Interviewer: What surface of the target does this binder cover?

Designer: Mostly strands of an ATP synthase F1 epsilon subunit from an unclassified Elusimicrobiota bacterium. The patch combines hydrophobic side chains, exposed backbone and a few charges. All structures and outcomes here are computed, not measured, and changes in binding reflect how a prediction rates each variant's interface.

Interviewer: The target sequence is: MNNTVLLEIISPDKVFFSGQVRSIICPSEDGALGVLPGHCPLIAHLKPGKLQVTDSGGKKEEFSIRGGFLQVDPHHVTIYTIPS

The starting nanobody is: DVQLVESGGGLVQPGGSLRLSCAASGRTSSIAISGWFRQAPGKEREFVVAIVAGVPIYDAVSLEGRFTISRDNAKNTVYLQINSLRPEDTAVYYCASGRRFRGDRKITPEAMDYWGQGTLVTVSS

Predicted structure:
């Protein structure tokens, strides 16, 4: 209903998060990168840092990652994080 | 806004197999986790298995390899294959789904947003 996109945060051996979100701010190589629902296709390299996620109800959450990469499709955002 | 309908329960002999189905309808794009719980007579509802992002998550009971979860995304249907059935598997099996999953938290009934009505599995002795 509201403008949201499915976010999955995964590694080769486990799932850290799955849910509909309003926005994602990622620690890309070139600085903070914002992803909103409907964002054009994108692949970006992520450095170690914090993901900032706004859930469907507007609540902000943070996830620490050790780097990885971001894959954006208009309805599905996947963050592939490096195993610790 | 999400409806879950289980099917496939019944009476089986020990050592037999069943395949349970859970068809989802409504706003299914909001579902992040789908799974199965069961409740034996006189016991609390317990987690059996779930699937998140295509990855199965098993409880200790499921570690014997007798339970296999799978998902058909085109049909919005989740399956539970139960092999080598034992009398202690007798229970009402519930399909459940949730809008959100965090990997650092236990999967509990309270974490689920939608429930089916349950399907009875009886393993005769």
């Amino acid at each position: 209903m509201n403008n949201t996109v499915l976010l999955e945060i995964i590694s080769p051996d486990k799932v850290f998060f799955s849910g509909q979100v309003r926005s994602i701010i990622c620690p890309s190589e070139d600085g903070a990168l914002g992803v909103l629902p409907g964002h054009c296709p994108l692949i970006a390299h992520l450095k170690p840092g914090k993901l900032q996620v706004t859930d469907s109800g507007g609540k902000k959450e943070e996830f620490s990652i050790r780097g990885g990469f971001l894959q954006v499709d208009p309805h599905h955002v996947t963050i592939y994080t490096i195993p610790s | 806004d999400v409806q879950l309908v289980e099917s496939g329960g019944g009476l089986v002999q020990p050592g037999g197999s069943l395949r349970l189905s859970c068809a989802a309808s409504g706003r299914t794009s909001s579902i992040a986790i789908s799974g199965w719980f069961r409740q034996a007579p006189g016991k609390e509802r317990e987690f059996v298995v779930a699937i998140v992002a295509g990855v199965p998550i098993y409880d200790a009971v499921s570690l014997e390899g007798r339970f296999t979860i799978s998902r058909d995304n085109a049909k919005n249907t989740v399956y539970l294959q139960i092999n080598s059935l034992r009398p202690e598997d007798t229970a009402v099996y519930y399909c459940a789904s949730g809008r959100r999953f965090r990997g650092d938290r236990k999967i509990t009934p309270e974490a689920m947003d939608y429930w089916g009505q349950g399907t009875l599995v009886t393993v005769s002795s």

Numbering runs sequentially along each chain, with no antibody scheme. How do they meet?

Designer: The binder's CDR3 runs along the target's Val15 to Ser18, and its arginines reach the target's Asp55 and Glu61. In CDR2, binder Val52 and Val55 rest on target Val15, while Ala32 in CDR1 touches target Ser18. This design is our initial reference, the one to beat.

Interviewer: What does mutating binder Arg102 to Val, in CDR3, do?

Designer: The score is about level, so the reference stays. Arg102 lies against the target's Phe17 and Phe63 and forms a salt bridge with Glu61. Valine keeps only Phe17, but binder Arg105 now pairs with Glu61, which may compensate.

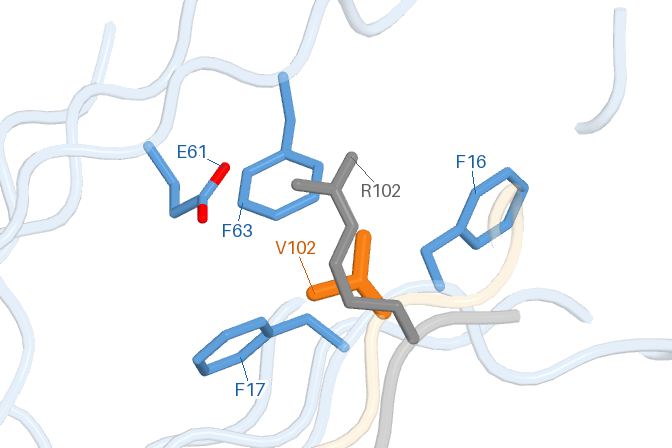
Binder Arg102 to Val near target Phe17, Glu61 and Phe63, with the old side chain gray, the new one orange and target residues blue. These views use one predicted model apiece and draw its polar contacts as dashes; the text goes by what most predictions agree on, which may be fewer bonds.

Interviewer: How about Ala32 to His in CDR1, with Arg99 to Asn and Phe101 to Ser in CDR3?

Designer: The calculation disfavors that variant and gives no reliable pose. In the reference, Ala32 touches target Ser18, Arg99 grazes Ser18 to Gln20, and Phe101 covers Val15. Histidine may crowd its site, or serine may leave Val15 exposed, but the effects can't be separated.

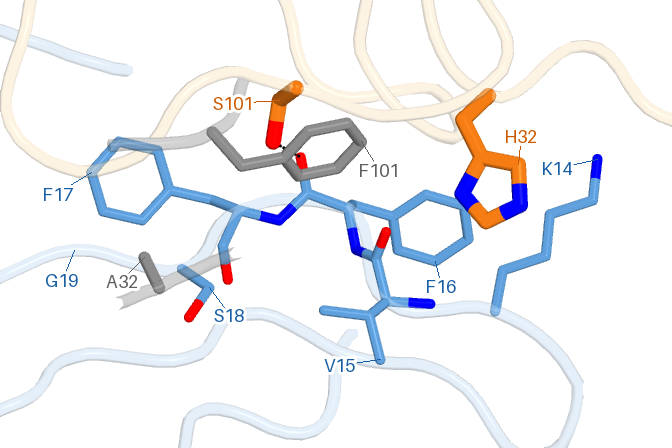
Binder Phe101 to Ser and Ala32 to His, with target Lys14 through Gly19.

Interviewer: And one mutation per loop: Ser29 to Arg, Val55 to Ala and Arg102 to Asp?

Designer: Inferior by the score, with the binder's placement uncertain. Ser29 only brushes target Gln20, but alanine offers target Val15 less surface than valine, and aspartate would put a negative charge near target Glu61. Either could contribute.

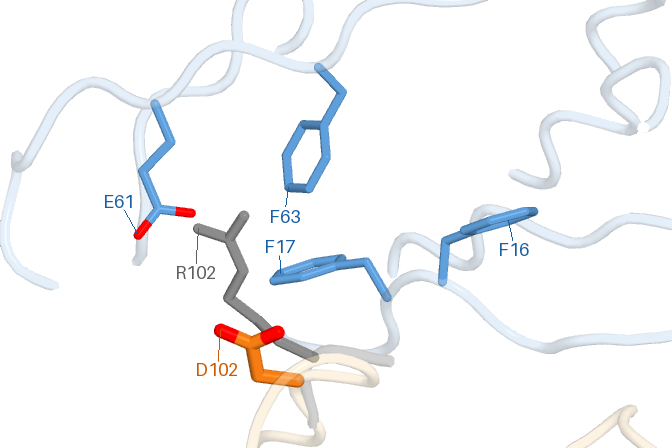
Binder Arg102 to Asp, with target Phe16, Phe17, Glu61 and Phe63.

Interviewer: What about Ser29 to Asn by itself?

Designer: The calculation is indifferent. A glancing contact with target Gln20 becomes a hydrogen bond from the binder's backbone, which apparently adds little at the edge of the site.

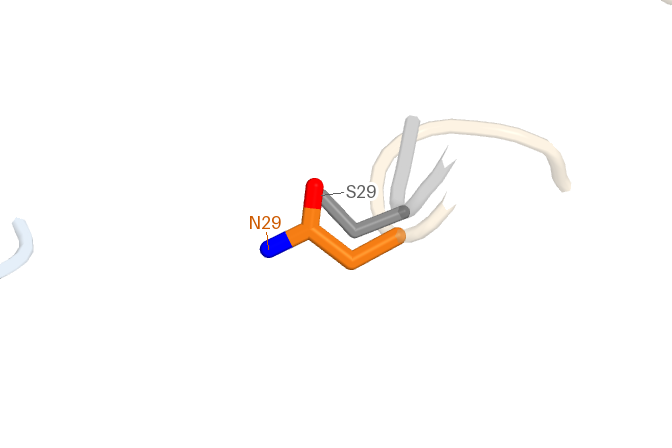
Binder Ser29 to Asn, with no target residue near enough to draw.

Interviewer: Suppose we combine Ser29 to Gln, Arg100 to Asn and Phe101 to Leu.

Designer: That is predicted to destabilize the complex, and no dependable pose emerges. Ser29 is peripheral, whereas Arg100 lies on target Phe17 and bridges to Asp55 and Glu61. Asparagine drops that charge, and leucine replaces the ring over target Val15. No single mutation can be blamed.

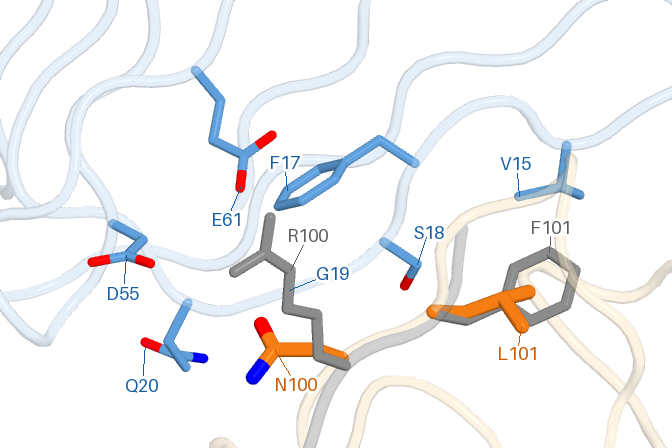
Binder Arg100 to Asn and Phe101 to Leu, with target Val15, Phe17, Asp55 and Glu61.

Interviewer: What happens with Gly103 to Val, in CDR3?

Designer: It is disfavored by the calculation. Gly103 makes a backbone-to-backbone hydrogen bond with target Phe16, and with valine the binder has no trustworthy placement. I infer that a branched side chain fits poorly where the two backbones come so close.

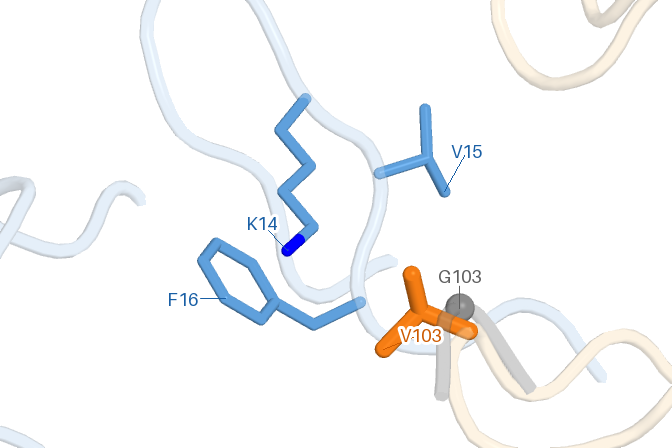
Binder Gly103 to Val, with target Lys14, Val15 and Phe16.

Interviewer: And Ser29 to Gln alone?

Designer: Essentially unchanged by the score. As with asparagine, the binder's backbone gains a hydrogen bond to target Gln20. This suggests the earlier triple variant suffers from its CDR3 mutations.

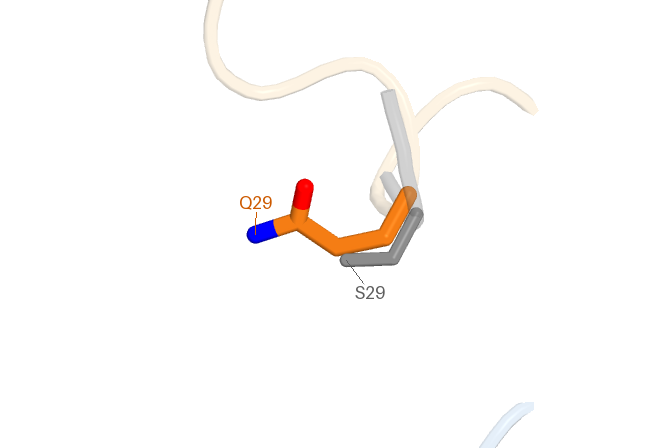
Binder Ser29 to Gln, with no target residue within drawing range.

Interviewer: How do Arg100 to Ser, Arg102 to Tyr and Gly103 to Ala fare together?

Designer: They are predicted to leave stability about the same. Both arginines' salt bridges go, and Ser100 scarcely reaches the target. However, Tyr102 lies against target Phe17, Glu61 and Phe63, while Ala103 keeps the backbone bond to Phe16 and adds packing there. Packing may offset the lost charges, and position 103 seems to have room for a methyl group.

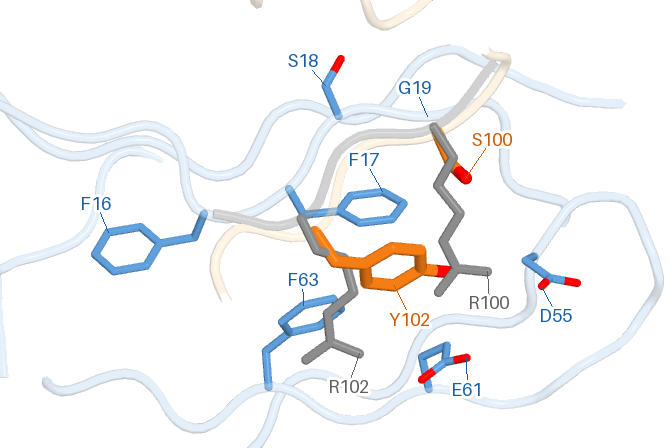
Binder Arg102 to Tyr and Arg100 to Ser, with target Phe17, Asp55, Glu61 and Phe63.

Interviewer: Take Arg27 to Leu in CDR1, Ala53 to Asn in CDR2 and Arg99 to Ile in CDR3.

Designer: That variant is inferior by the score and lacks a credible pose. Arg27 has no lasting target contact, Ala53 just grazes target Glu8 and Val15, and Arg99 skims Ser18 to Gln20. Such light contacts don't explain the result.

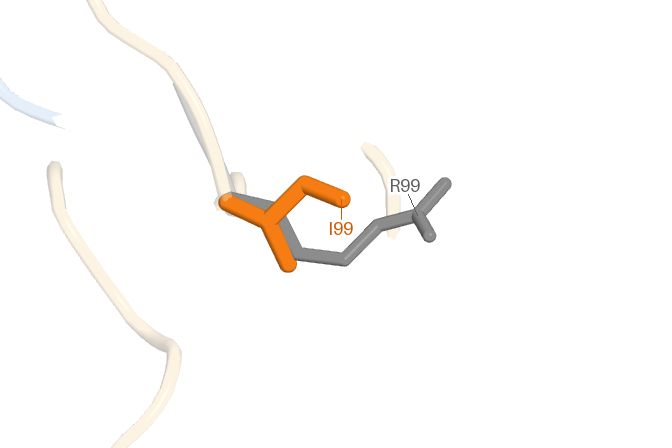
Binder Arg99 to Ile, with no target residue close enough to appear.

Interviewer: What about Arg100 to Ser, Thr108 to Ile and Glu110 to Lys, all in CDR3?

Designer: Neither favored nor disfavored. Positions 108 and 110 make no consistent target contact before or after. Serine again gives up the packing on target Phe17 and the bridges to Asp55 and Glu61, so those appear dispensable in this setting.

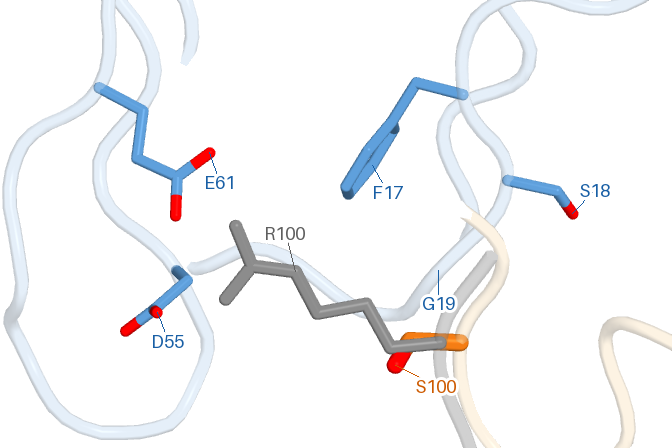
Binder Arg100 to Ser, with target Phe17, Ser18, Asp55 and Glu61.

Interviewer: And Phe101 to Gln on its own?

Designer: It is predicted to destabilize the complex, leaving the pose unresolved. Phe101 covers target Val15 while its backbone bonds to that of Ser18. Glutamine could make the same backbone bond, so the hydrophobic ring probably matters. That fits the earlier variants carrying serine or leucine here.

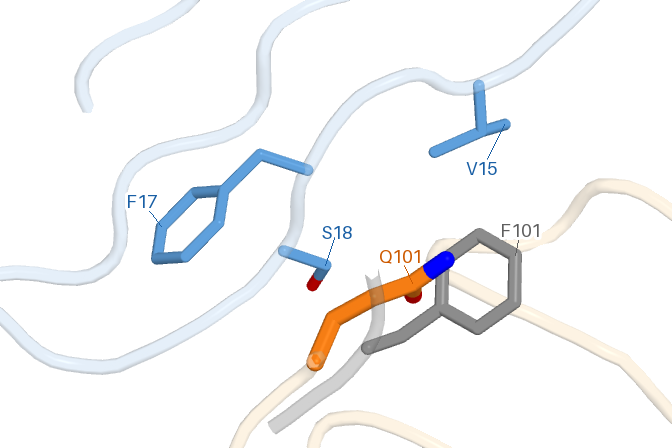
Binder Phe101 to Gln, laid onto the reference pose, with target Val15, Phe17 and Ser18.

Interviewer: What does Ser29 to Arg do alone?

Designer: It ties with the reference by the score. The light touch on target Gln20 again becomes a backbone hydrogen bond. Three different side chains behave alike, so this position seems permissive.

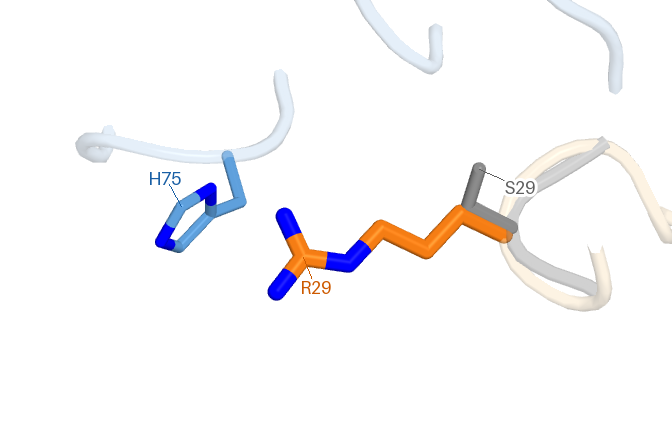
Binder Ser29 to Arg, with target His75.

Interviewer: How about Ala32 to Ser?

Designer: The calculation favors it, and it becomes the reference. Alanine simply rests on target Ser18. Serine keeps that contact and adds hydrogen bonds to the Ser18 side chain and the backbone of Ser18 and Gly19. A small hydroxyl seems to satisfy these polar groups without crowding them, even though binder Arg102 loses touch with target Phe63.

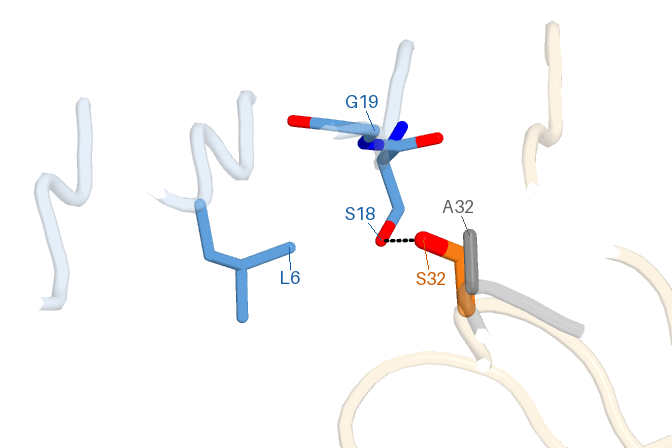
Binder Ala32 to Ser, with target Leu6, Ser18 and Gly19.

Interviewer: From there, what of Ser32 to Thr, Val52 to Leu and Arg100 to Glu?

Designer: Far inferior by the score, with no convincing pose. Threonine adds bulk to Ser32's hydrogen-bonding site, leucine enlarges the residue against target Val15, and glutamate would face target Asp55 and Glu61. Repulsion could explain why this differs from the serine variants at position 100, but crowding is also plausible.

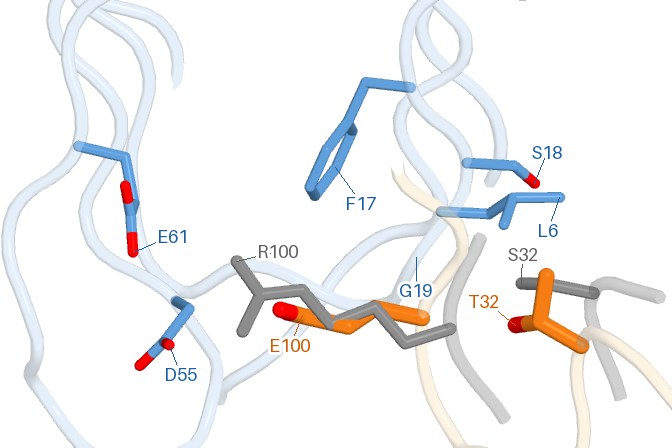
Binder Arg100 to Glu and Ser32 to Thr, with target Phe17, Ser18, Gly19, Asp55 and Glu61.

Interviewer: And binder Val55 to Arg, in CDR2?

Designer: That is predicted to stabilize the complex, so it joins Ser32 in the reference. Valine touches only target Val15. Arginine packs against both Ile10 and Val15 and hydrogen bonds to the backbone of Ser11 and Lys14. Its long stem seems to preserve the hydrophobic contact while its tip reaches backbone carbonyls. Binder Arg102 also regains target Phe63.

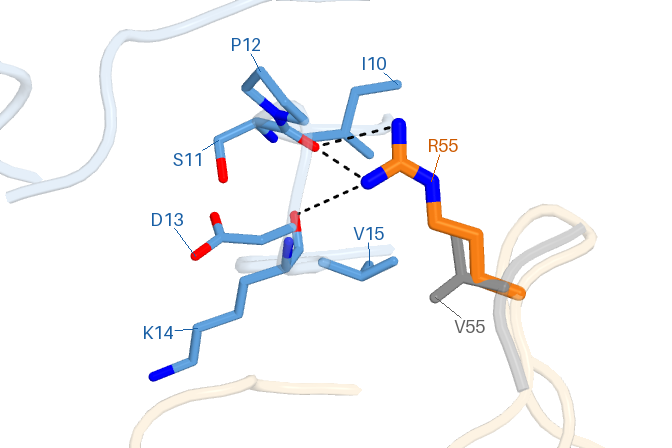
Binder Val55 to Arg, with target Ile10 through Val15.

Interviewer: What about Ser29 to Thr, Arg100 to Lys and Arg102 to Val?

Designer: The combination is superior by the score and becomes the reference. Thr29, like serine, hardly meets target Gln20. Lys100 keeps Phe17 and both salt bridges and now packs against Glu61, while Val102 touches Phe17 and Phe63. Binder Arg105 takes up a bridge to Glu61, and Arg55 gains a bond to the backbone of target Pro12. Lys100 and Arg105 do sit near the like-charged target Lys59. Since valine at 102 is neutral alone in the starting design, no one mutation earns the credit.

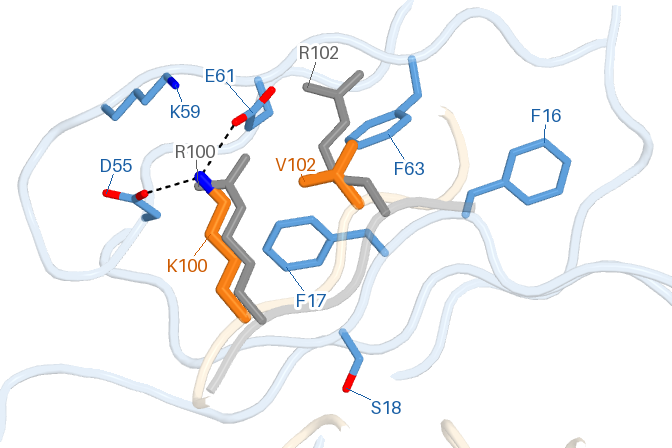
Binder Arg100 to Lys and Arg102 to Val, with target Phe17, Asp55, Lys59, Glu61 and Phe63.

Interviewer: Which design comes out best overall?

Designer: That one, carrying Thr29, Ser32, Arg55, Lys100 and Val102. It is far superior to the start by the score, with a confidently predicted interface, though real binding is unknown. Its sequence is: DVQLVESGGGLVQPGGSLRLSCAASGRTTSISISGWFRQAPGKEREFVVAIVAGRPIYDAVSLEGRFTISRDNAKNTVYLQINSLRPEDTAVYYCASGRKFVGDRKITPEAMDYWGQGTLVTVSS

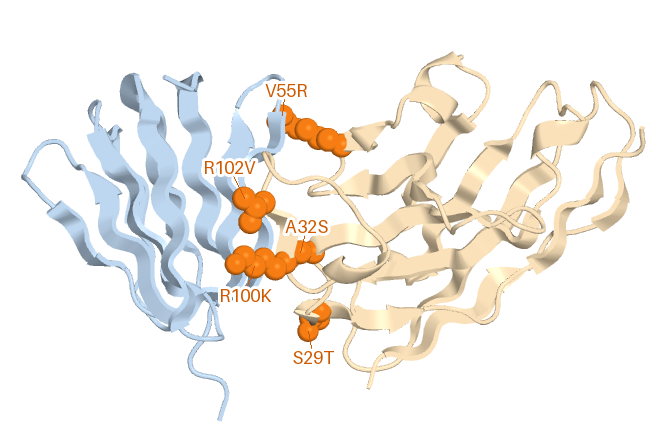
The whole final complex, with the target pale blue, the binder pale orange and side chains that differ from the start as orange spheres.

Interviewer: So what does this target want from a binder?

Designer: The predictions favor a CDR3 whose backbone pairs with target Phe16 and Ser18, with phenylalanine at binder position 101 over target Val15 and glycine, or perhaps alanine, at 103. Position 102 suits a side chain that packs on target Phe17 and Phe63, and it needn't be charged. Positive residues at 100 and 105 complement the target's acidic pair, although the charge at 100 appears optional.

The clearest individual gains are a small hydroxyl at binder position 32, bonding to target Ser18 and Gly19, and arginine at 55, reaching the target backbone around Ser11. Position 29 tolerates varied polar residues. The predictions argue against valine at 103 or losing the ring at 101 and, less certainly because those mutations come in groups, against extra bulk at 32 or acidic residues at 100 and 102.